# Reading a minibinder's interface with Aeromonas lysozyme

The starting design was a 65-residue minibinder that lay against a mostly helical patch of lysozyme from Aeromonas. All structures and binding outcomes here came from computation, and none was measured in the lab.

Target sequence: MSLTENIKSGEGTKEYQRHIGTFDNGMFLRYKDSLGYWTIGYGHLIKPNESYTRITEDKAEEFLMMDIEQAKRGAIAIHGPMFHKVSPRIQNLLIEMVFQLGEDTARTFRRFNAALAEGDYDQAARELVSSRWYKQTPNRVKGHIDTLINQR

Starting binder: MKTYEELEKMSDEELKEYFKKNAGLDKDYYQKIFDEAVDNPDILFKFLKTLITVLSELGIEVEFN

Co-folded model of the target and the binder:
Amino acid sequence: MSLTENIKSGEGTKEYQRHIGTFDNGMFLRYKDSLGYWTIGYGHLIKPNESYTRITEDKAEEFLMMDIEQAKRGAIAIHGPMFHKVSPRIQNLLIEMVFQLGEDTARTFRRFNAALAEGDYDQAARELVSSRWYKQTPNRVKGHIDTLINQR
Amino acid sequence: MKTYEELEKMSDEELKEYFKKNAGLDKDYYQKIFDEAVDNPDILFKFLKTLITVLSELGIEVEFN
Repeated sequence: MSLTENIKSGEGTKEYQRHIGTFDNGMFLRYKDSLGYWTIGYGHLIKPNESYTRITEDKAEEFLMMDIEQAKRGAIAIHGPMFHKVSPRIQNLLIEMVFQLGEDTARTFRRFNAALAEGDYDQAARELVSSRWYKQTPNRVKGHIDTLINQR
Repeated sequence: MKTYEELEKMSDEELKEYFKKNAGLDKDYYQKIFDEAVDNPDILFKFLKTLITVLSELGIEVEFN
């Protein structure tokens, strides 16, 4: 699956959101995430100075692409030149990690980040297995562990 | 189907052979085994790496959704 498809699957596809009532009549409706933050579209956090209560499909796609770009910049800031040397599947893993957790939280995975910098993908996978991230979203993190073990 | 406790006692070679024989098993079974191992990271990693490796060797694409 593509990066955007993986993020939509994890944040809630249009069809899923139609089922639970956060997509209605062609519009995404705002909702509170598990931490109580106002969210809209595909995991877009609504800033305190924004007033979005509902958005179009096109706007949700626009936010997704902007948020992915921001997550990519965050991943590059964390990993430096190594980000460009790893495979596209590993790049997507790092982008998804920043997208889901935020740059500050992703940076705190010091042993995981160090293992990646050394090219030790088994150790990187071990660090994910023992993480609170695994406990909170085990199916998503298992997909990343698969990527690290298979390296493709 | 073997329990978490039975799998935990297996050697690496026994576990690999068990997963090879049972690679087409119910997704819910493996999900339960991994959930039971969550507080034992070394065991969880062993189970995950063994299953992922076996499925890759058999040409089976893995989805954890």

Binder helix 4 supplied most of the interface. Its L44, F45, L48 and I52 covered a largely nonpolar strip that included target A125, V129, Y134, I145 and I149. From helix 3, F34 rested on target K142 and V38 on target Y134 and K135, while F64 in the C-terminal loop met target K142 and D146. Binder D39, D42 and K49 formed salt bridges with target K135, R126 and D122, respectively.

Each step changed the binder and was compared with the current lead, the best design up to that point.

## Around target K142 and R126

Step 1 made the change Q31D, and the predicted hold on the target tightened. In helix 3, glutamine had only grazed target N139 and K142, whereas aspartate formed a salt bridge with K142. Pairing opposite charges probably explained the gain, even though binder L48 lost contact with that lysine. The change was kept.

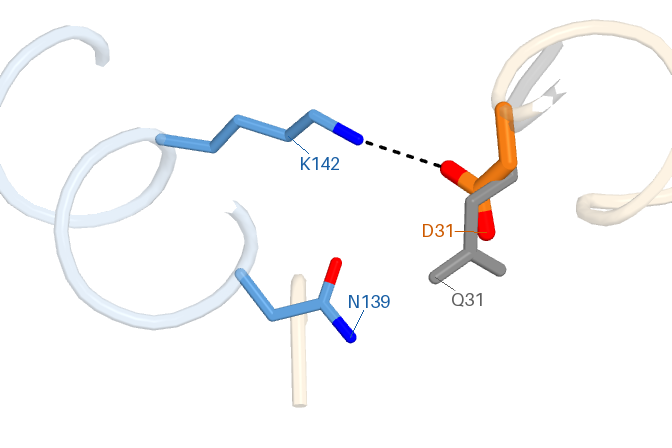
Q31D beside target N139 and K142, with the old side chain gray, the new one orange and target residues blue. Here and below, any dashes link polar atoms that lie close in one sampled model; the text goes by what most predictions agree on, which may be fewer bonds.

Step 2, F34W+F64L, was a predicted regression from the current lead. Tryptophan at 34 still lay against target K142. Leucine at 64 touched K142 and made a backbone hydrogen bond with it, but gave up the ring's contacts with target G143 and D146. That reduced coverage may have been the cost, though the bulkier tryptophan could have contributed.

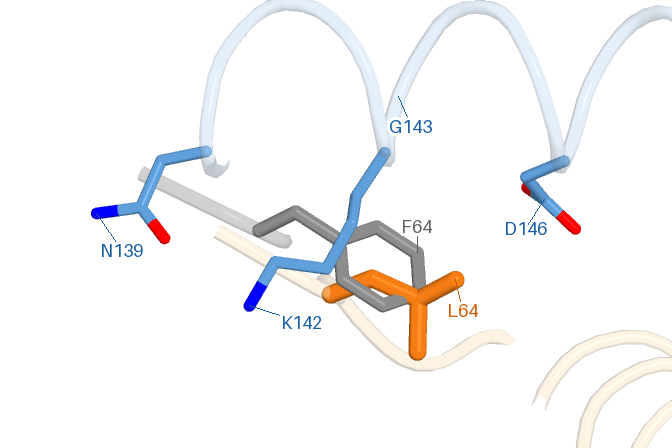
F64L with target N139, K142, G143 and D146.

In step 3, D42E+F45L, computed affinity fell sharply. Glutamate preserved the salt bridge to target R126. Leucine at 45 still met target A125, R126 and V129, but no longer reached D122 or I149. This suggested that the breadth of the phenylalanine ring mattered, although neither change was tested alone.

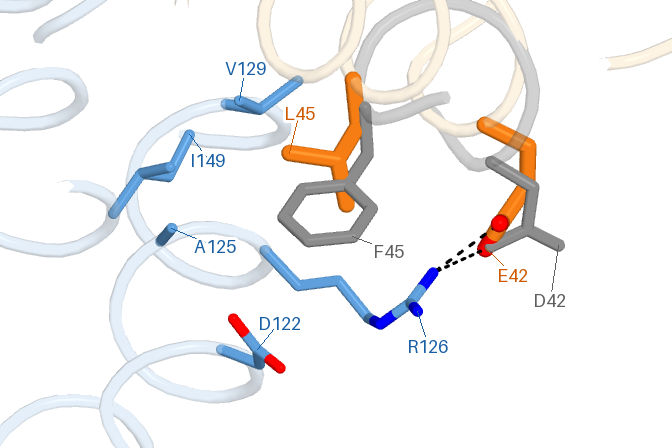
F45L and D42E with target D122, A125, R126, V129 and I149.

## The periphery and the start of helix 4

After step 4, E8K+E63D, the binder was expected to gain affinity. Position 8 in helix 1 had no stable contact with the target before or after, and the shorter acid at loop position 63 merely brushed target M1. The contacts did not explain the gain. Both changes joined Q31D in the current lead.

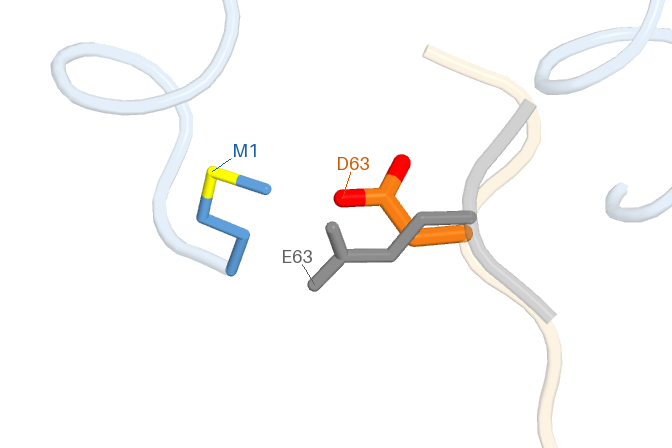
E63D near target M1.

Step 5, P41I+I60Q, appeared strongly detrimental to predicted binding. Proline at the start of helix 4 had rested on target S130, and isoleucine reached V129 as well. Loop position 60 stayed clear of the target, while binder F64 gained a backbone hydrogen bond to target N139. Added contacts thus accompanied a worse result. Crowding at 41 or lost hydrophobic support at 60 was possible, but neither was established.

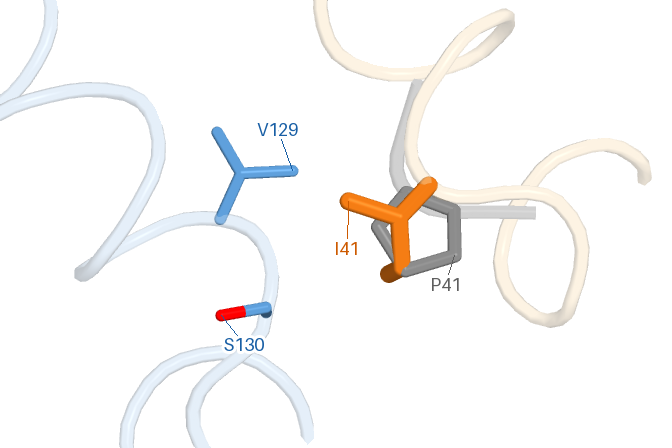
P41I with target V129 and S130.

Step 6 introduced F45E+D63L, and the modelled hold became far looser. No reliable bound arrangement emerged, so new contacts could not be read. Binder F45 had covered target A125, R126 and V129, whereas D63 had only skimmed target M1. Trading a broad ring for a carboxylate on that partly nonpolar surface seemed the likelier cause, despite the nearby arginine.

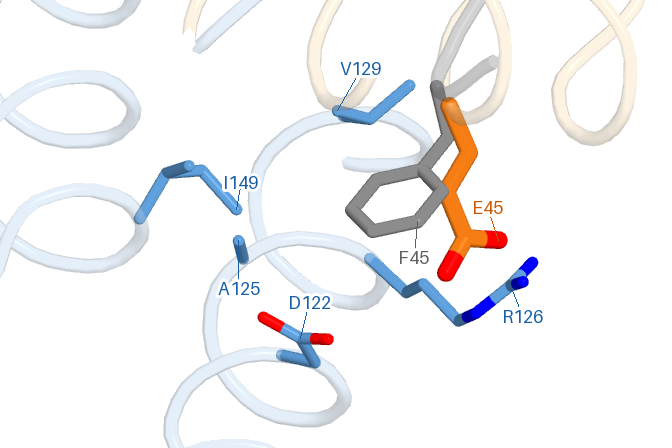
F45E laid onto the earlier design's pose, with target D122, A125, R126, V129 and I149.

Step 7, V62I, left predicted binding about level with the current lead. The loop valine had made no steady contact, and isoleucine just reached target D146. An extra methylene grazing an acidic residue apparently offered little, and the change was not kept.

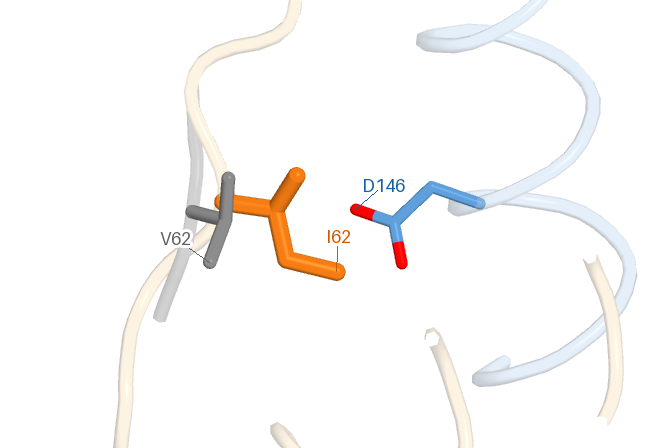
V62I beside target D146.

## Helix 4 and the C-terminal loop

With K27A+L44M+F45M+K49E in step 8, computed affinity dropped steeply, and the binder could not be placed with confidence. Binder K27 had barely met target N139, but L44 and F45 had both packed against target V129, and K49 had paired with target D122. Flexible methionines may have filled the surface poorly, and glutamate at 49 would have faced a like charge. These effects could not be separated.

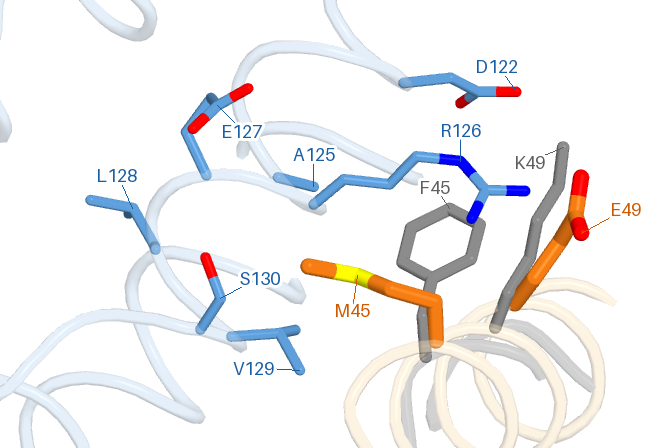
F45M and K49E laid onto the earlier design's pose, with target D122 and A125 through S130.

After step 9, M10L+D28S+L51F+F64Y, the binder showed a predicted gain in affinity. Positions 10, 28 and 51 had no lasting target contact in either form. Tyrosine at 64 retained the ring's packing on target K142, G143 and D146, and added a hydrogen bond to D146 and a backbone hydrogen bond to N139. A hydroxyl suited the neighboring carboxylate and offered a plausible explanation, but the other changes could have helped through the fold. All four were carried forward.

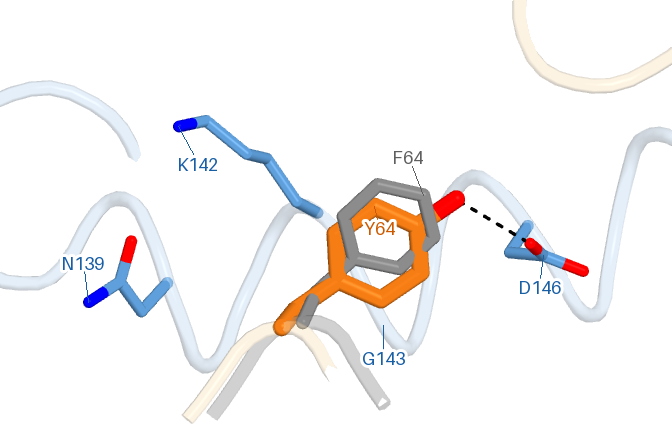
F64Y with target N139, K142, G143 and D146.

Step 10, K8E+F45I+S56K+Y64F, appeared very harmful to modelled binding and left no trustworthy pose. Position 8 lay off the interface, but binder S56 in helix 4 had been hydrogen-bonded to target N150 and R152. Lysine there would have brought positive charge near the arginine. The variant also removed the ring at 45 and the hydroxyl at 64, so several losses may have combined.

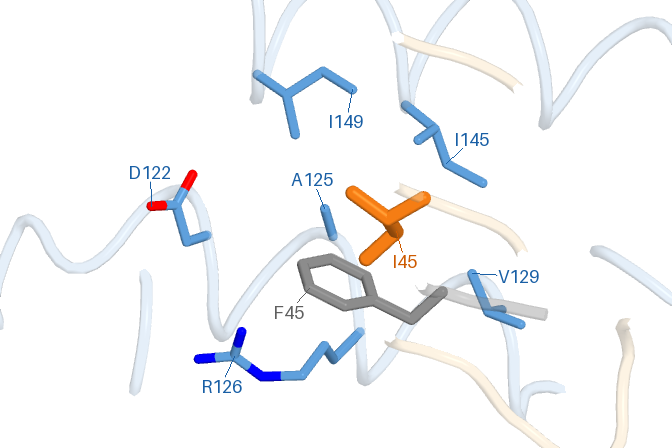
F45I with target D122, A125, R126, V129, I145 and I149.

Step 11 made D42S+K49G+I52W+Y64L, and the predicted hold loosened greatly, with no dependable placement of the binder. Serine and glycine removed the charges that had paired with target R126 and D122, and glycine may also have weakened helix 4. Tryptophan was perhaps too large where I52 had fitted against target I145, D146 and I149. Leucine discarded both the ring and the hydroxyl at 64. No single change could be blamed.

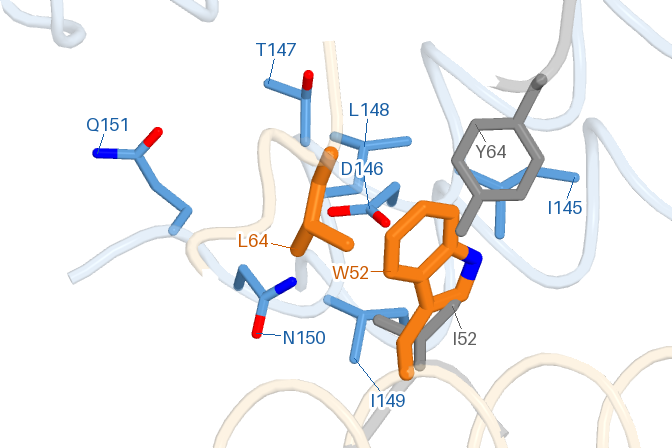
I52W and Y64L laid onto the earlier design's pose, with target I145 through Q151.

Step 12, Y64A alone, was a large predicted regression from the current lead. Alanine only grazed target N139, R140 and G143, losing the tyrosine's packing and hydrogen bonds. Binder V62 now touched target D146, while binder S56 lost its bond to target N150. This isolated change showed that the side chain at 64 mattered in the model, probably as an anchor for the loop, without separating the ring's contribution from the hydroxyl's.

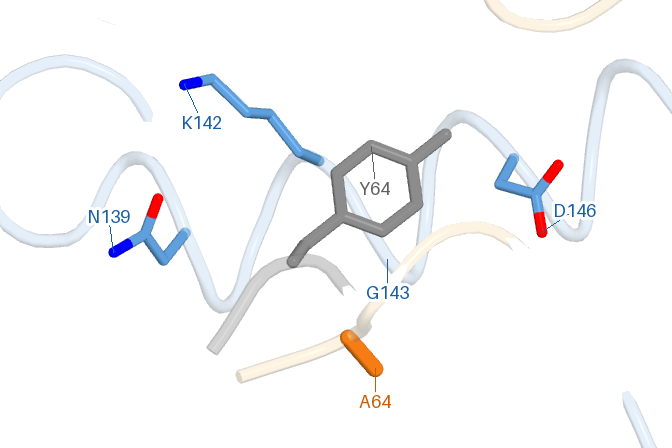
Y64A with target N139, K142, G143 and D146.

## Where helices 3 and 4 met the target

In step 13, V38A+L48Y, computed affinity decreased greatly, and the model found no convincing complex. Binder V38 had lain against target Y134 and K135, and binder L48 against target Y134 and K142. Alanine may have left a gap beside Y134, while tyrosine may have crowded the same area. Either could have spoiled the fit.

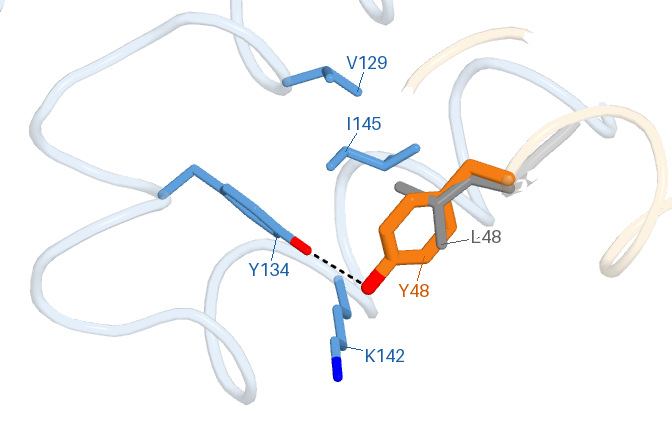
L48Y with target V129, Y134, K142 and I145.

After step 14, K16V+K21E+V38I+L55Y, expected affinity roughly matched the current lead. Positions 16 and 21 in helix 2 and 55 in helix 4 made no persistent target contact. Isoleucine at 38 met target Y134 and K135 just as valine had, suggesting room for either branched hydrophobic residue. None of these changes was kept.

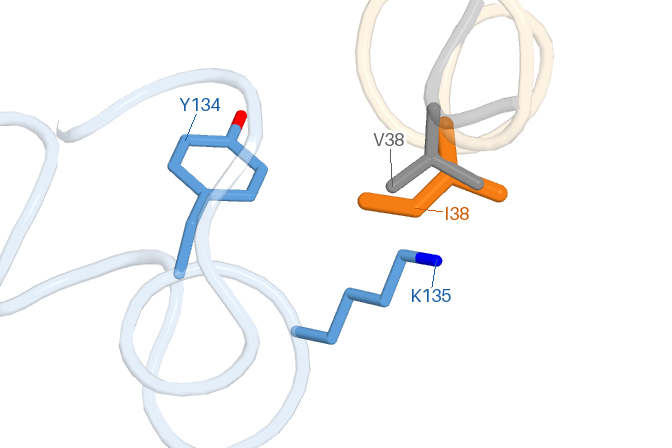
V38I with target Y134 and K135.

Step 15, F34V+F45I, appeared severely detrimental to predicted binding, and the binder's position became uncertain. The ring at 34 had covered target K142, and the ring at 45 had spanned target A125, R126, V129 and I149. The smaller replacements probably could not cover the same surfaces, and their branching close to the backbone was less suited to helices. The loss belonged to the pair.

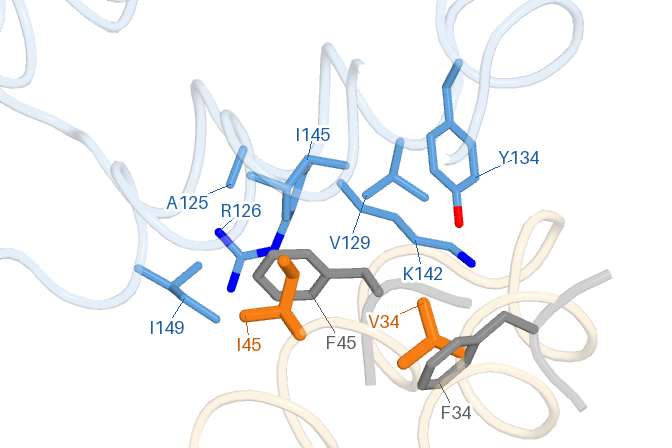
F45I and F34V with target A125, R126, V129, Y134, K142, I145 and I149.

Step 16 made P41A, and the modelled hold was neither appreciably tighter nor looser. Alanine rested on target S130 as proline had. The proline ring was therefore dispensable, which made its loss alone an unlikely explanation for step 5. The current lead retained P41.

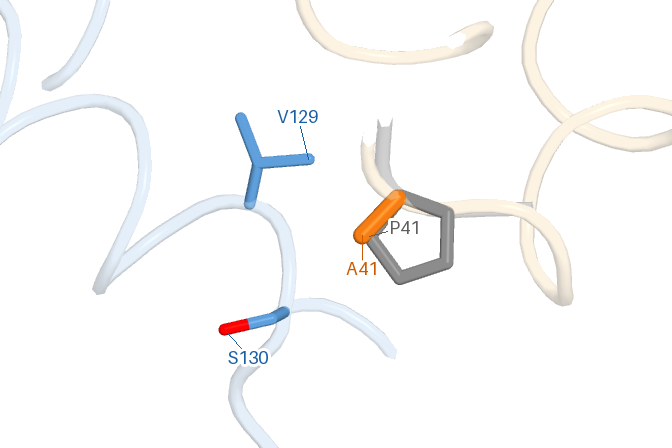
P41A with target V129 and S130.

Step 17, F34V+L44S+S56K+Y64F, fell far behind the current lead in predicted binding and gave no credible pose. Valine shrank the side chain that had covered target K142, and serine put a small polar group where leucine had met target V129 and Y134. The hydroxyls at 56 and 64, which had bordered target N150, R152 and D146, were also gone. Earlier leads had accommodated F64, so that reversal alone seemed unlikely to explain so large a loss.

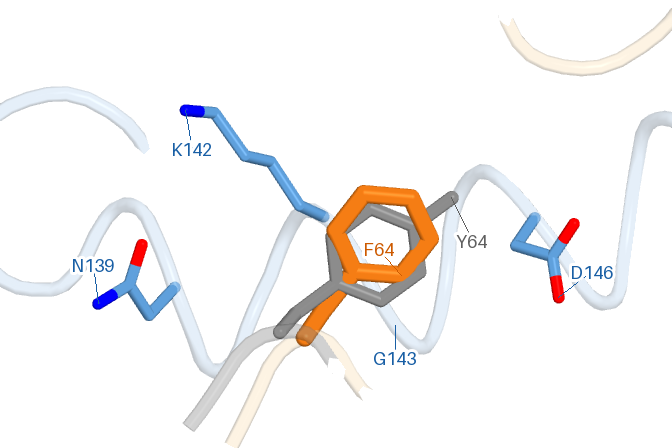
Y64F with target N139, K142, G143 and D146.

## The resulting design

The best design was the one from step 9, carrying E8K+M10L+D28S+Q31D+L51F+E63D+F64Y. Its predicted binding was far better than that of the start, and its interface was modelled with confidence.

Final binder: MKTYEELKKLSDEELKEYFKKNAGLDKSYYDKIFDEAVDNPDILFKFLKTFITVLSELGIEVDYN

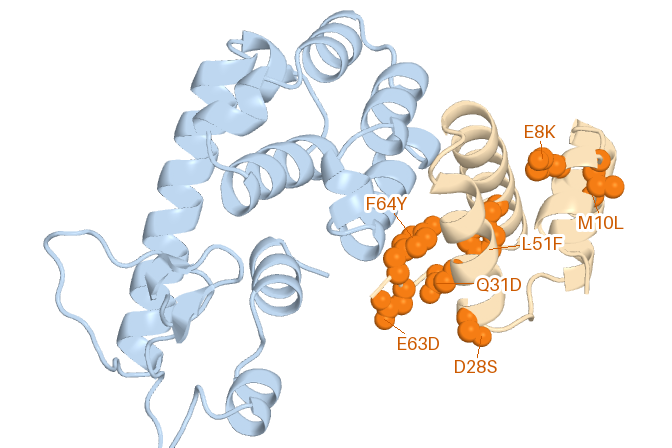
The whole final complex, with the target pale blue, the binder pale orange and side chains that differ from the start as orange spheres.

## What this target wanted from a binder

The predictions favored a well-fitted hydrophobic face on helix 4, with binder L44, F45, L48 and I52 over target V129, Y134, I145 and I149, supported by F34 against target K142. Every variant that replaced F45 fared far worse, although each carried other changes. Valine or isoleucine served at binder position 38, and proline or alanine at 41.

Around that face, the predictions favored complementary charges. Aspartate at binder position 31, paired with target K142, was the one gain traced to a single change. The best design also retained binder D39, D42 and K49 opposite target K135, R126 and D122, and binder S56 beside target N150 and R152. Position 64 called for a large aromatic side chain, with tyrosine able both to pack and to hydrogen-bond to target D146.

The clearest thing to avoid was cutting position 64 down to alanine. On the weaker evidence of combined changes, the predictions also disfavored smaller or polar residues at 34, 44 and 45, bulky rings at 48 and 52, loss of the positive charge at 49, and lysine at 56.